# Minibinder interface changes against ESAT-6

The target was the type VII secretion system (Wss) protein ESAT-6 from Micrococcaceae.

Target sequence: MTDAPKINATMADLDAAAHAGPFRQALTGGKRITFPDPGEMEWTKAEEFLNDLIKASTQEMVKKWLSEEDFKKLMDAKLNLYQINELGRRIMAHYEAIFGPQEKGTGSTGS

Starting binder sequence: SELERIKAHNRRVMREVERNVRETQRLFRLAKRLMGELERAEAEGDDERAARVLAQLIEAIRRSHRSFRRATVLKIFFVRPVN

Folding the sequences together gives this model.
């Protein structure tokens, strides 16, 4: 009976690390869209998405990020700049709230 | 002018996006190395090293998710030119 008490992490810990969950936005007309958590992308898709992020247009990026159905709903809503900025702020806040407990190299570790 | 203000804003947004993309790429590379080190430590039965490496791997993944999410969402603030 040697190592079970000393194992500091498991595959479940790896799966649970820093999951934020999706962000859901209501639009007019009872429509809803989901912005998936980018951290849940499969690794090879994540690398592709990341490598394209700088040169892709925002519209191209969002199309790859959302489902086809939700992308269409978002485009059909014709949000103005103020509304897009507010949406971005809310999505960012969603992920920042989840990430906030990170202690190593940031936050409450005495910095 | 309005166009110049939009261009300046977009440059700031893209600097932030680029910084987070580079950080995420660095952390992905680190995580890949740590997964290899973990495999080796486990194969050698070196439980102390395996535990240490696993903790480092979990931290690298956590940080990569934060920077990846930031890069993705920051792109939303890029304003398409009207031309």
């Amino acid at each position: 009976m040697t190592d079970a008490p000393k194992i500091n992490a498991t595959m479940a810990d790896l799966d649970a690390a820093a999951h934020a969950g999706p962000f859901r936005q209501a639009l007019t007309g009872g429509k809803r869209i989901t912005f998936p958590d980018p951290g849940e992308m499969e690794w090879t898709k994540a690398e592709e998405f990341l490598n394209d992020l700088i040169k892709a247009s925002t519209q191209e990026m969002v199309k790859k990020w959302l489902s086809e159905e939700d992308f269409k709903k978002l485009m059909d809503a014709k949000l103005n700049l103020y509304q897009i900025n507010e949406l971005g702020r809310r999505i960012m806040a969603h992920y920042e709230a989840i990430f906030g407990p990170q202690e190593k190299g940031t936050g409450s570790t005495g910095s | 002018s309005e166009l110049e203000r939009i261009k300046a804003h977009n440059r700031r947004v893209m600097r932030e996006v680029e910084r987070n993309v580079r950080e995420t790429q660095r952390l992905f590379r680190l995580a890949k190395r740590l997964m290899g080190e973990l495999e080796r430590a486990e194969a050698e039965g070196d439980d102390e090293r395996a535990a240490r490496v696993l903790a480092q791997l979990i931290e690298a993944i956590r940080r990569s998710h934060r920077s990846f999410r930031r890069a993705t969402v920051l792109k939303i603030f890029f304003v398409r030119p009207v031309n």

All structures and binding effects here are computational predictions, not experimental measurements.

## 1. E18F+K32S+R63Q

This mutant was predicted to bind about as well as the starting design, which was kept. In the binder's first helix, F18 lay against target I54 as the glutamate had, while S32 gave up the lysine's packing on target W43 and salt bridge to E47. Q63, in the second helix, only grazed target F99.

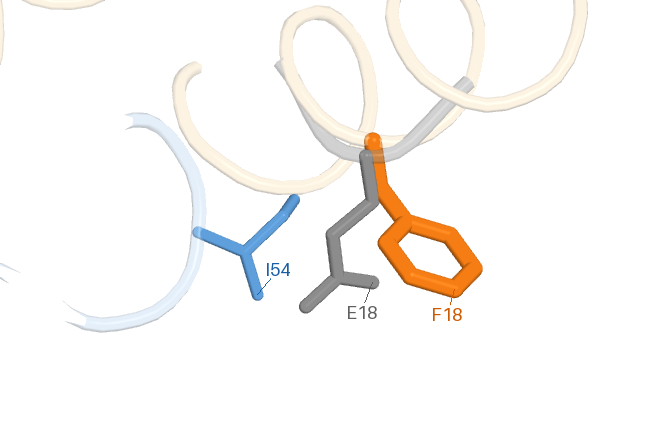
Binder E18F beside target I54, with the old side chain gray, the new one orange and target residues blue. These views use one predicted model apiece and draw its polar contacts as dashes; some don't hold up in repeat predictions, and the text doesn't count them.

## 2. R66K

R66K left predicted affinity essentially unchanged and was not kept. This second-helix position stayed positively charged and traded packing on target F99 for packing on Q102.

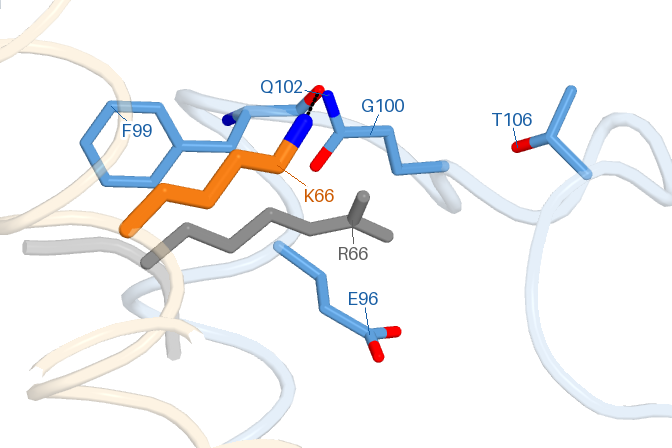
Binder R66K with target E96, F99, G100, Q102 and T106.

## 3. K32N+L57V+L74H

The predicted effect was negative, and the changes were dropped. N32 lost the contacts with target W43 and E47, and neither residue at binder position 57 made steady contact. H74 still touched target M92, although a polar ring may suit methionine less well than leucine does. No one change could be blamed.

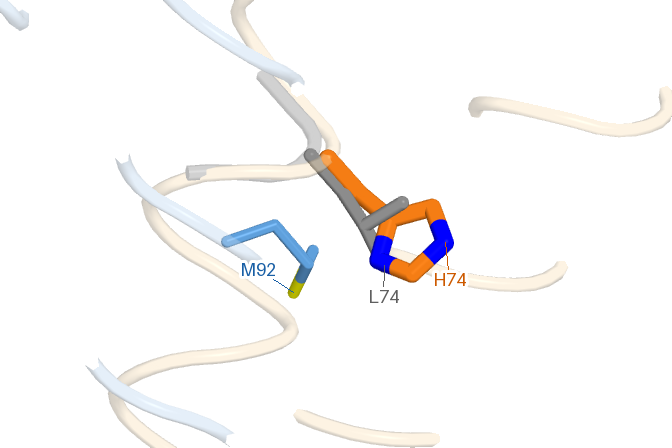
Binder L74H beside target M92.

## 4. D47N+I76Y+F77N

This mutant was predicted to bind far worse and was discarded. Near the end of the second helix, I76 had touched target G88, whereas Y76 also reached F35, T58, M61, V62, L87 and I91. N77 lost the phenylalanine's packing along target N85, G88 and R89, and N47 only brushed K6 and N8. Losing the aromatic ring or crowding in the tyrosine could each have been costly.

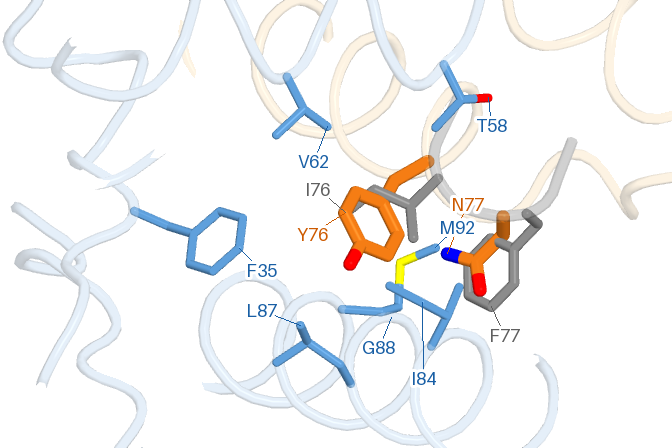
Binder I76Y+F77N with target F35, T58, V62, I84, L87, G88 and M92.

## 5. R80K

Predicted affinity held steady with R80K, so the starting design remained in use. In the binder's terminal loop, arginine had only skimmed target Q59, and lysine found no lasting partner.

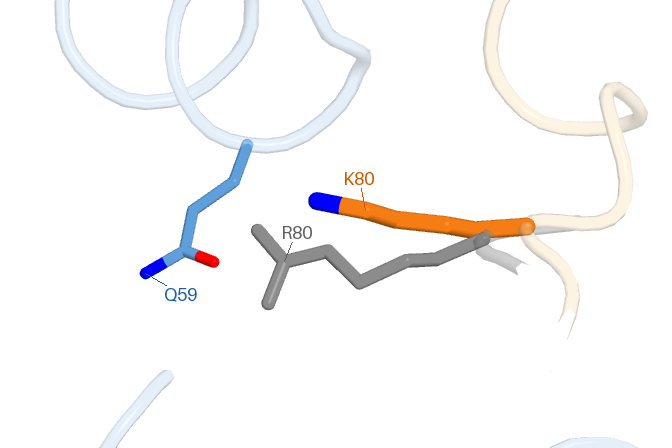
Binder R80K near target Q59.

## 6. V21Y+K75M

The pair gave no clear predicted gain or loss and was set aside. Y21 kept the valine's packing on target L50 and I54, but not L53. M75 still touched L53 but lost the lysine's hydrogen bonds to the target backbone at L53, I54 and A56. New packing by binder I76 and F77 may have compensated.

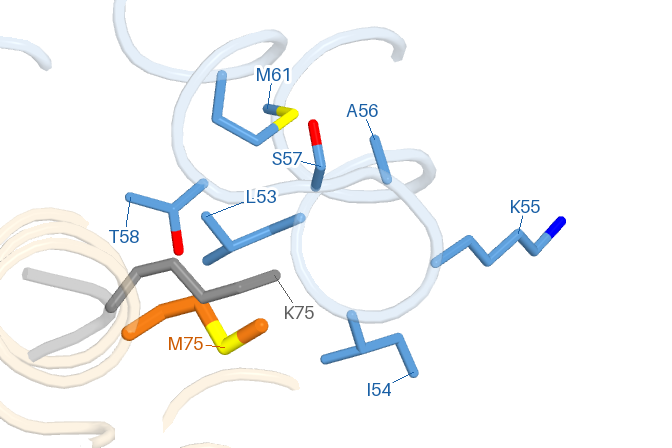
Binder K75M with target L53 through T58 and M61.

## 7. V17L+A71Y

These changes were expected to hurt binding and were not adopted. Binder V17 and A71 had each grazed target L53. L17 lost that contact, while Y71 pressed on L50 and L53. Binder M14 and E18 came away from target I54, and Q25 lost its hydrogen bond to N51, suggesting that the added bulk displaced the first helix.

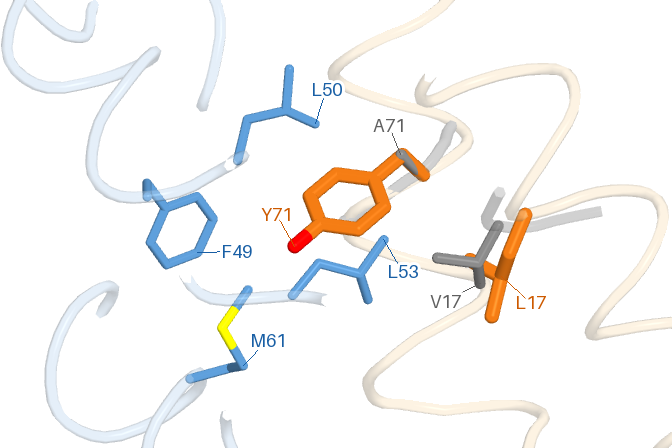
Binder V17L+A71Y with target F49, L50, L53 and M61.

## 8. A51H

The predicted effect of A51H was neutral, and it was not retained. Neither side chain at this second-helix position steadily touched the target.

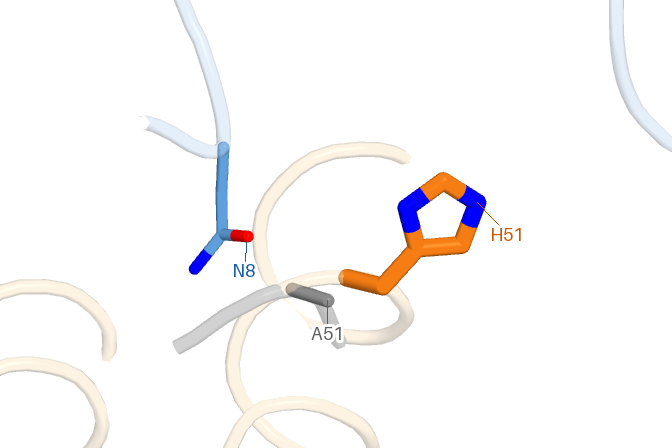
Binder A51H near target N8.

## 9. R69T

R69T was predicted to bind better and became the best design so far. The arginine had formed a salt bridge with target D37, hydrogen-bonded to the A18 backbone and packed on P38 and Y95. Threonine kept only the Y95 contact. However, binder H65 gained a hydrogen bond to D37, and I76 moved from target G88 to the hydrophobic M61 and V62. The benefit may have come from this resettling rather than from threonine's own contacts.

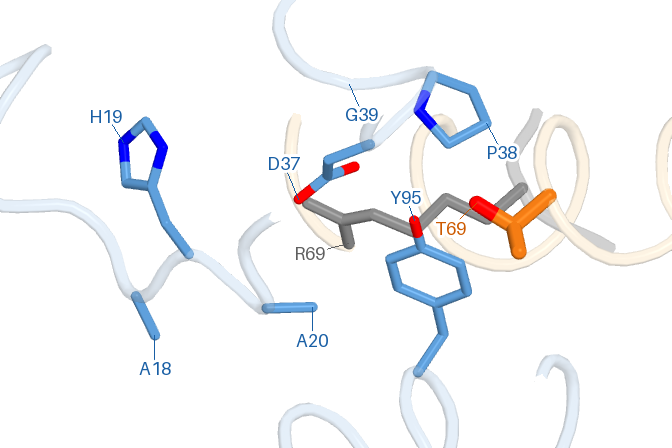
Binder R69T with target A18, H19, A20, D37, P38, G39 and Y95.

## 10. F68K+F78I

Predicted affinity decreased sharply from the R69T design, and both changes were dropped. Binder F68 had nestled among target P38, M41, A46, F49 and L50. K68 kept only the A46 packing and added a hydrogen bond to the P38 backbone. F78 had lain along target N85, G88 and R89, but I78 merely brushed T58. Placing a charge in a hydrophobic patch and removing the second ring were both plausible causes.

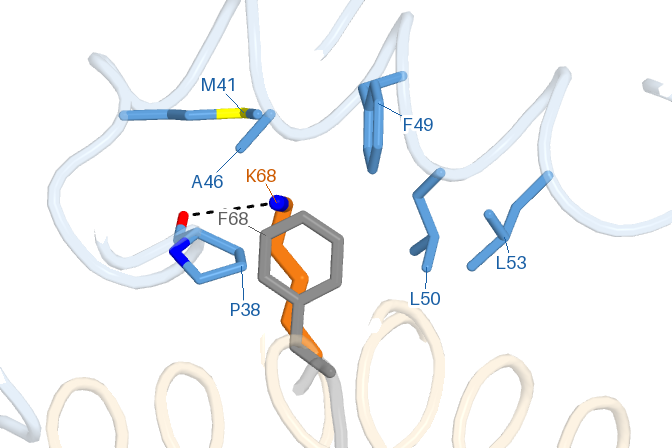
Binder F68K with target P38, M41, A46, F49, L50 and L53.

## 11. D47Q+E59Q+T72H

This combination brought a predicted loss and was discarded. Binder positions 47 and 59 had at most glancing contacts before and after. H72 added target P38 and L53 to the threonine's contacts with F49 and W65, while the first helix lost some packing on W43 and L50. A bulky polar ring may have fitted this hydrophobic site poorly.

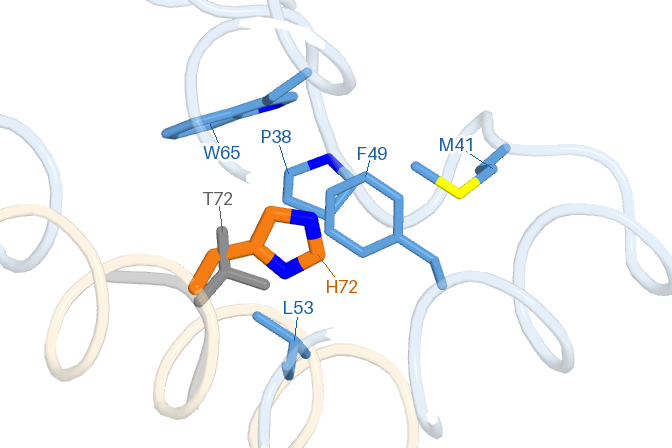
Binder T72H with target P38, M41, F49, L53 and W65.

## 12. R66Y+T72I

Predicted affinity increased, making this the best design so far. R66 had no steady contact in the R69T background, whereas Y66 packed on target M92, E96 and F99 and hydrogen-bonded to E96. Binder R70 lost its salt bridge to E96. I72 reached target P38, F49, L53 and W65, just as histidine had, but with a nonpolar side chain that probably suited them better. Either change could have supplied the gain.

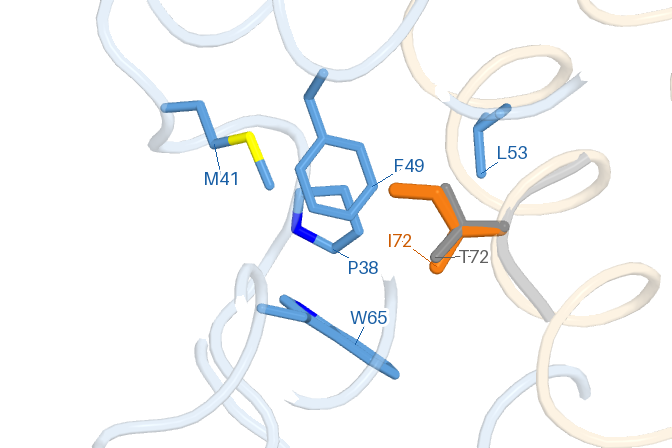
Binder T72I with target P38, M41, F49, L53 and W65.

## 13. T69R

T69R was predicted to bind much like the best design so far, so threonine stayed. T69 had packed on target P38, M92 and Y95. Arginine gave up M92 and recovered its bonds to D37 and the A18 backbone, while binder H65 lost its hydrogen bond to D37. Threonine's earlier advantage thus appeared to depend on the surrounding residues.

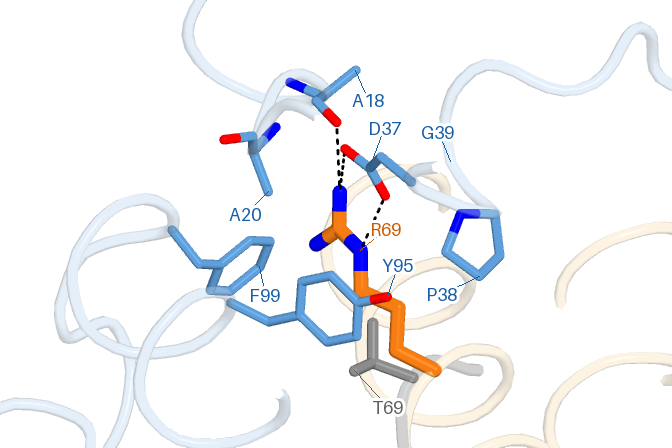
Binder T69R with target A18, A20, D37, P38, G39, Y95 and F99.

## 14. E18V+E42T+R62N

The predicted effect was negligible, and none of these changes was carried forward. V18 preserved the contact with target I54, and position 42 remained marginal. N62 exchanged the arginine's packing on target F99 for a hydrogen bond to the A18 backbone.

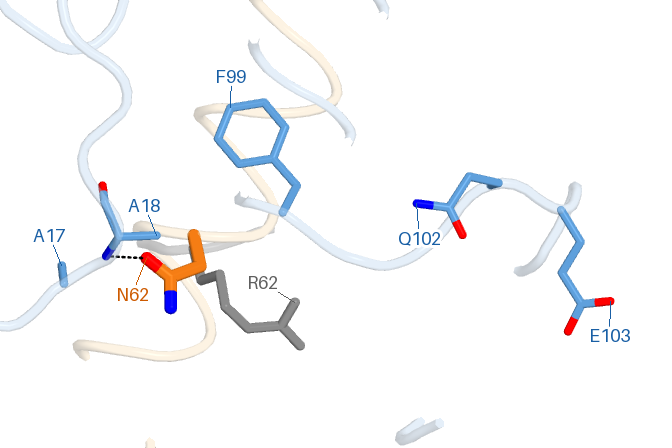
Binder R62N with target A17, A18, F99, Q102 and E103.

## 15. E18A

E18A was expected neither to help nor to hurt, and glutamate stayed. Alanine scarcely reached target I54, suggesting that this binder position's packing contributed little.

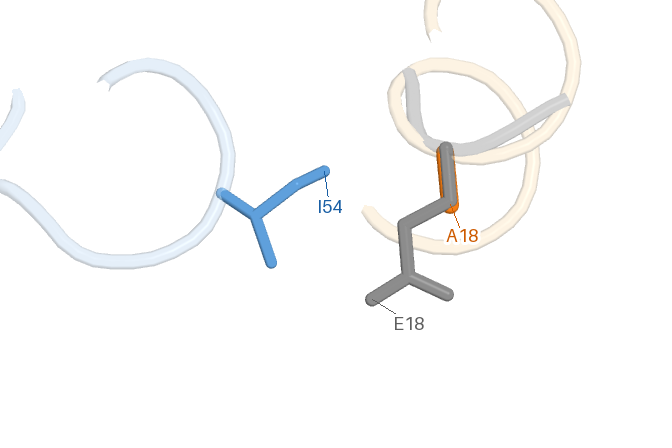
Binder E18A beside target I54.

## 16. A31S

Predicted affinity was about the same with A31S, which was not adopted. Both small side chains rested on target W43, and the added hydroxyl made no new bond to the target.

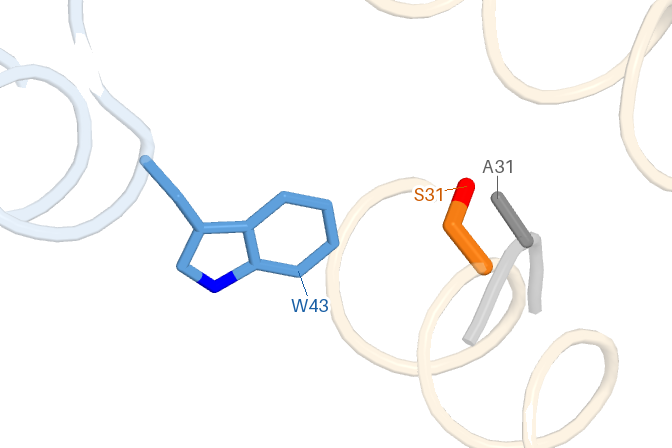
Binder A31S beside target W43.

## 17. H65R+Y66R+T69R

This mutant was predicted to bind better and replaced the best design so far. H65 had hydrogen-bonded to target D37, whereas R65 reached the backbone of D15, A17 and G39. R69 took over D37 with a salt bridge and bonded to the A18 backbone. R66 lost the tyrosine's M92 contact but kept F99 and formed a salt bridge to E96, as did binder R70. Because T69R alone had been neutral, the gain probably required at least one of the other changes.

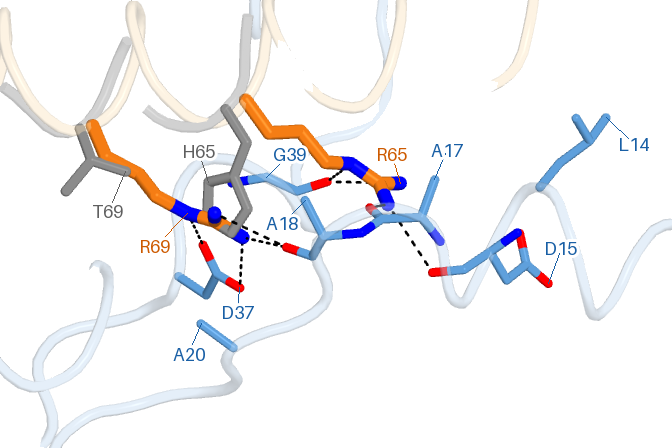
Binder H65R+T69R with target L14, D15, A17, A18, A20, D37 and G39.

## Overall best design

Mutant 17 was the overall best and was predicted to bind far better than the starting design, with a confidently modelled interface. Positions 66 and 69 had returned to arginine, leaving H65R+T72I as the only net changes.

Final binder sequence: SELERIKAHNRRVMREVERNVRETQRLFRLAKRLMGELERAEAEGDDERAARVLAQLIEAIRRSRRSFRRAIVLKIFFVRPVN

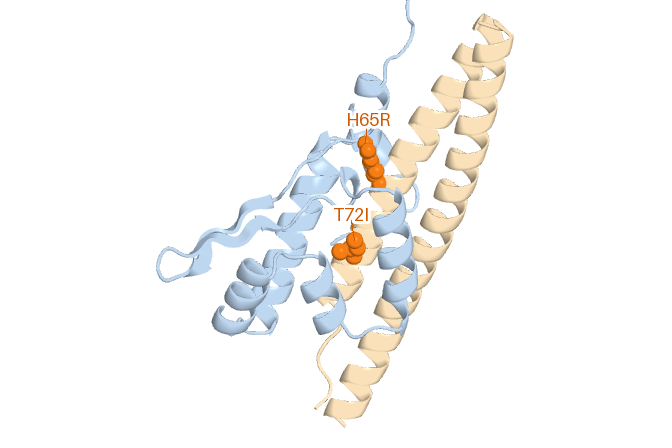
The final complex, with the target pale blue, the binder pale orange and side chains that differ from the start as orange spheres.

## What the predictions favored

The predictions favored a hydrophobic core on the binder's second helix. F68 sat among target P38, M41, A46, F49 and L50, I72 against F49, L53 and W65, and I76 against M61, V62 and W65. F77 reached target F35, I84, L87 and I91, while F78 covered N85, G88 and R89.

Beside this core, the best arrangement used long, positively charged donors: binder R65 for exposed target backbone, R69 for D37, and R66 and R70 for E96. The first helix added packing through V21 and F28 around target L50, while binder positions 18, 31, 51 and 80 tolerated the changes tried.

The predictions argued most strongly against replacing the phenylalanines, especially with polar or charged residues. They also disfavored tyrosine at binder position 71 or 76 and histidine at 72 or 74. All of these came with other changes, so their individual costs remained uncertain.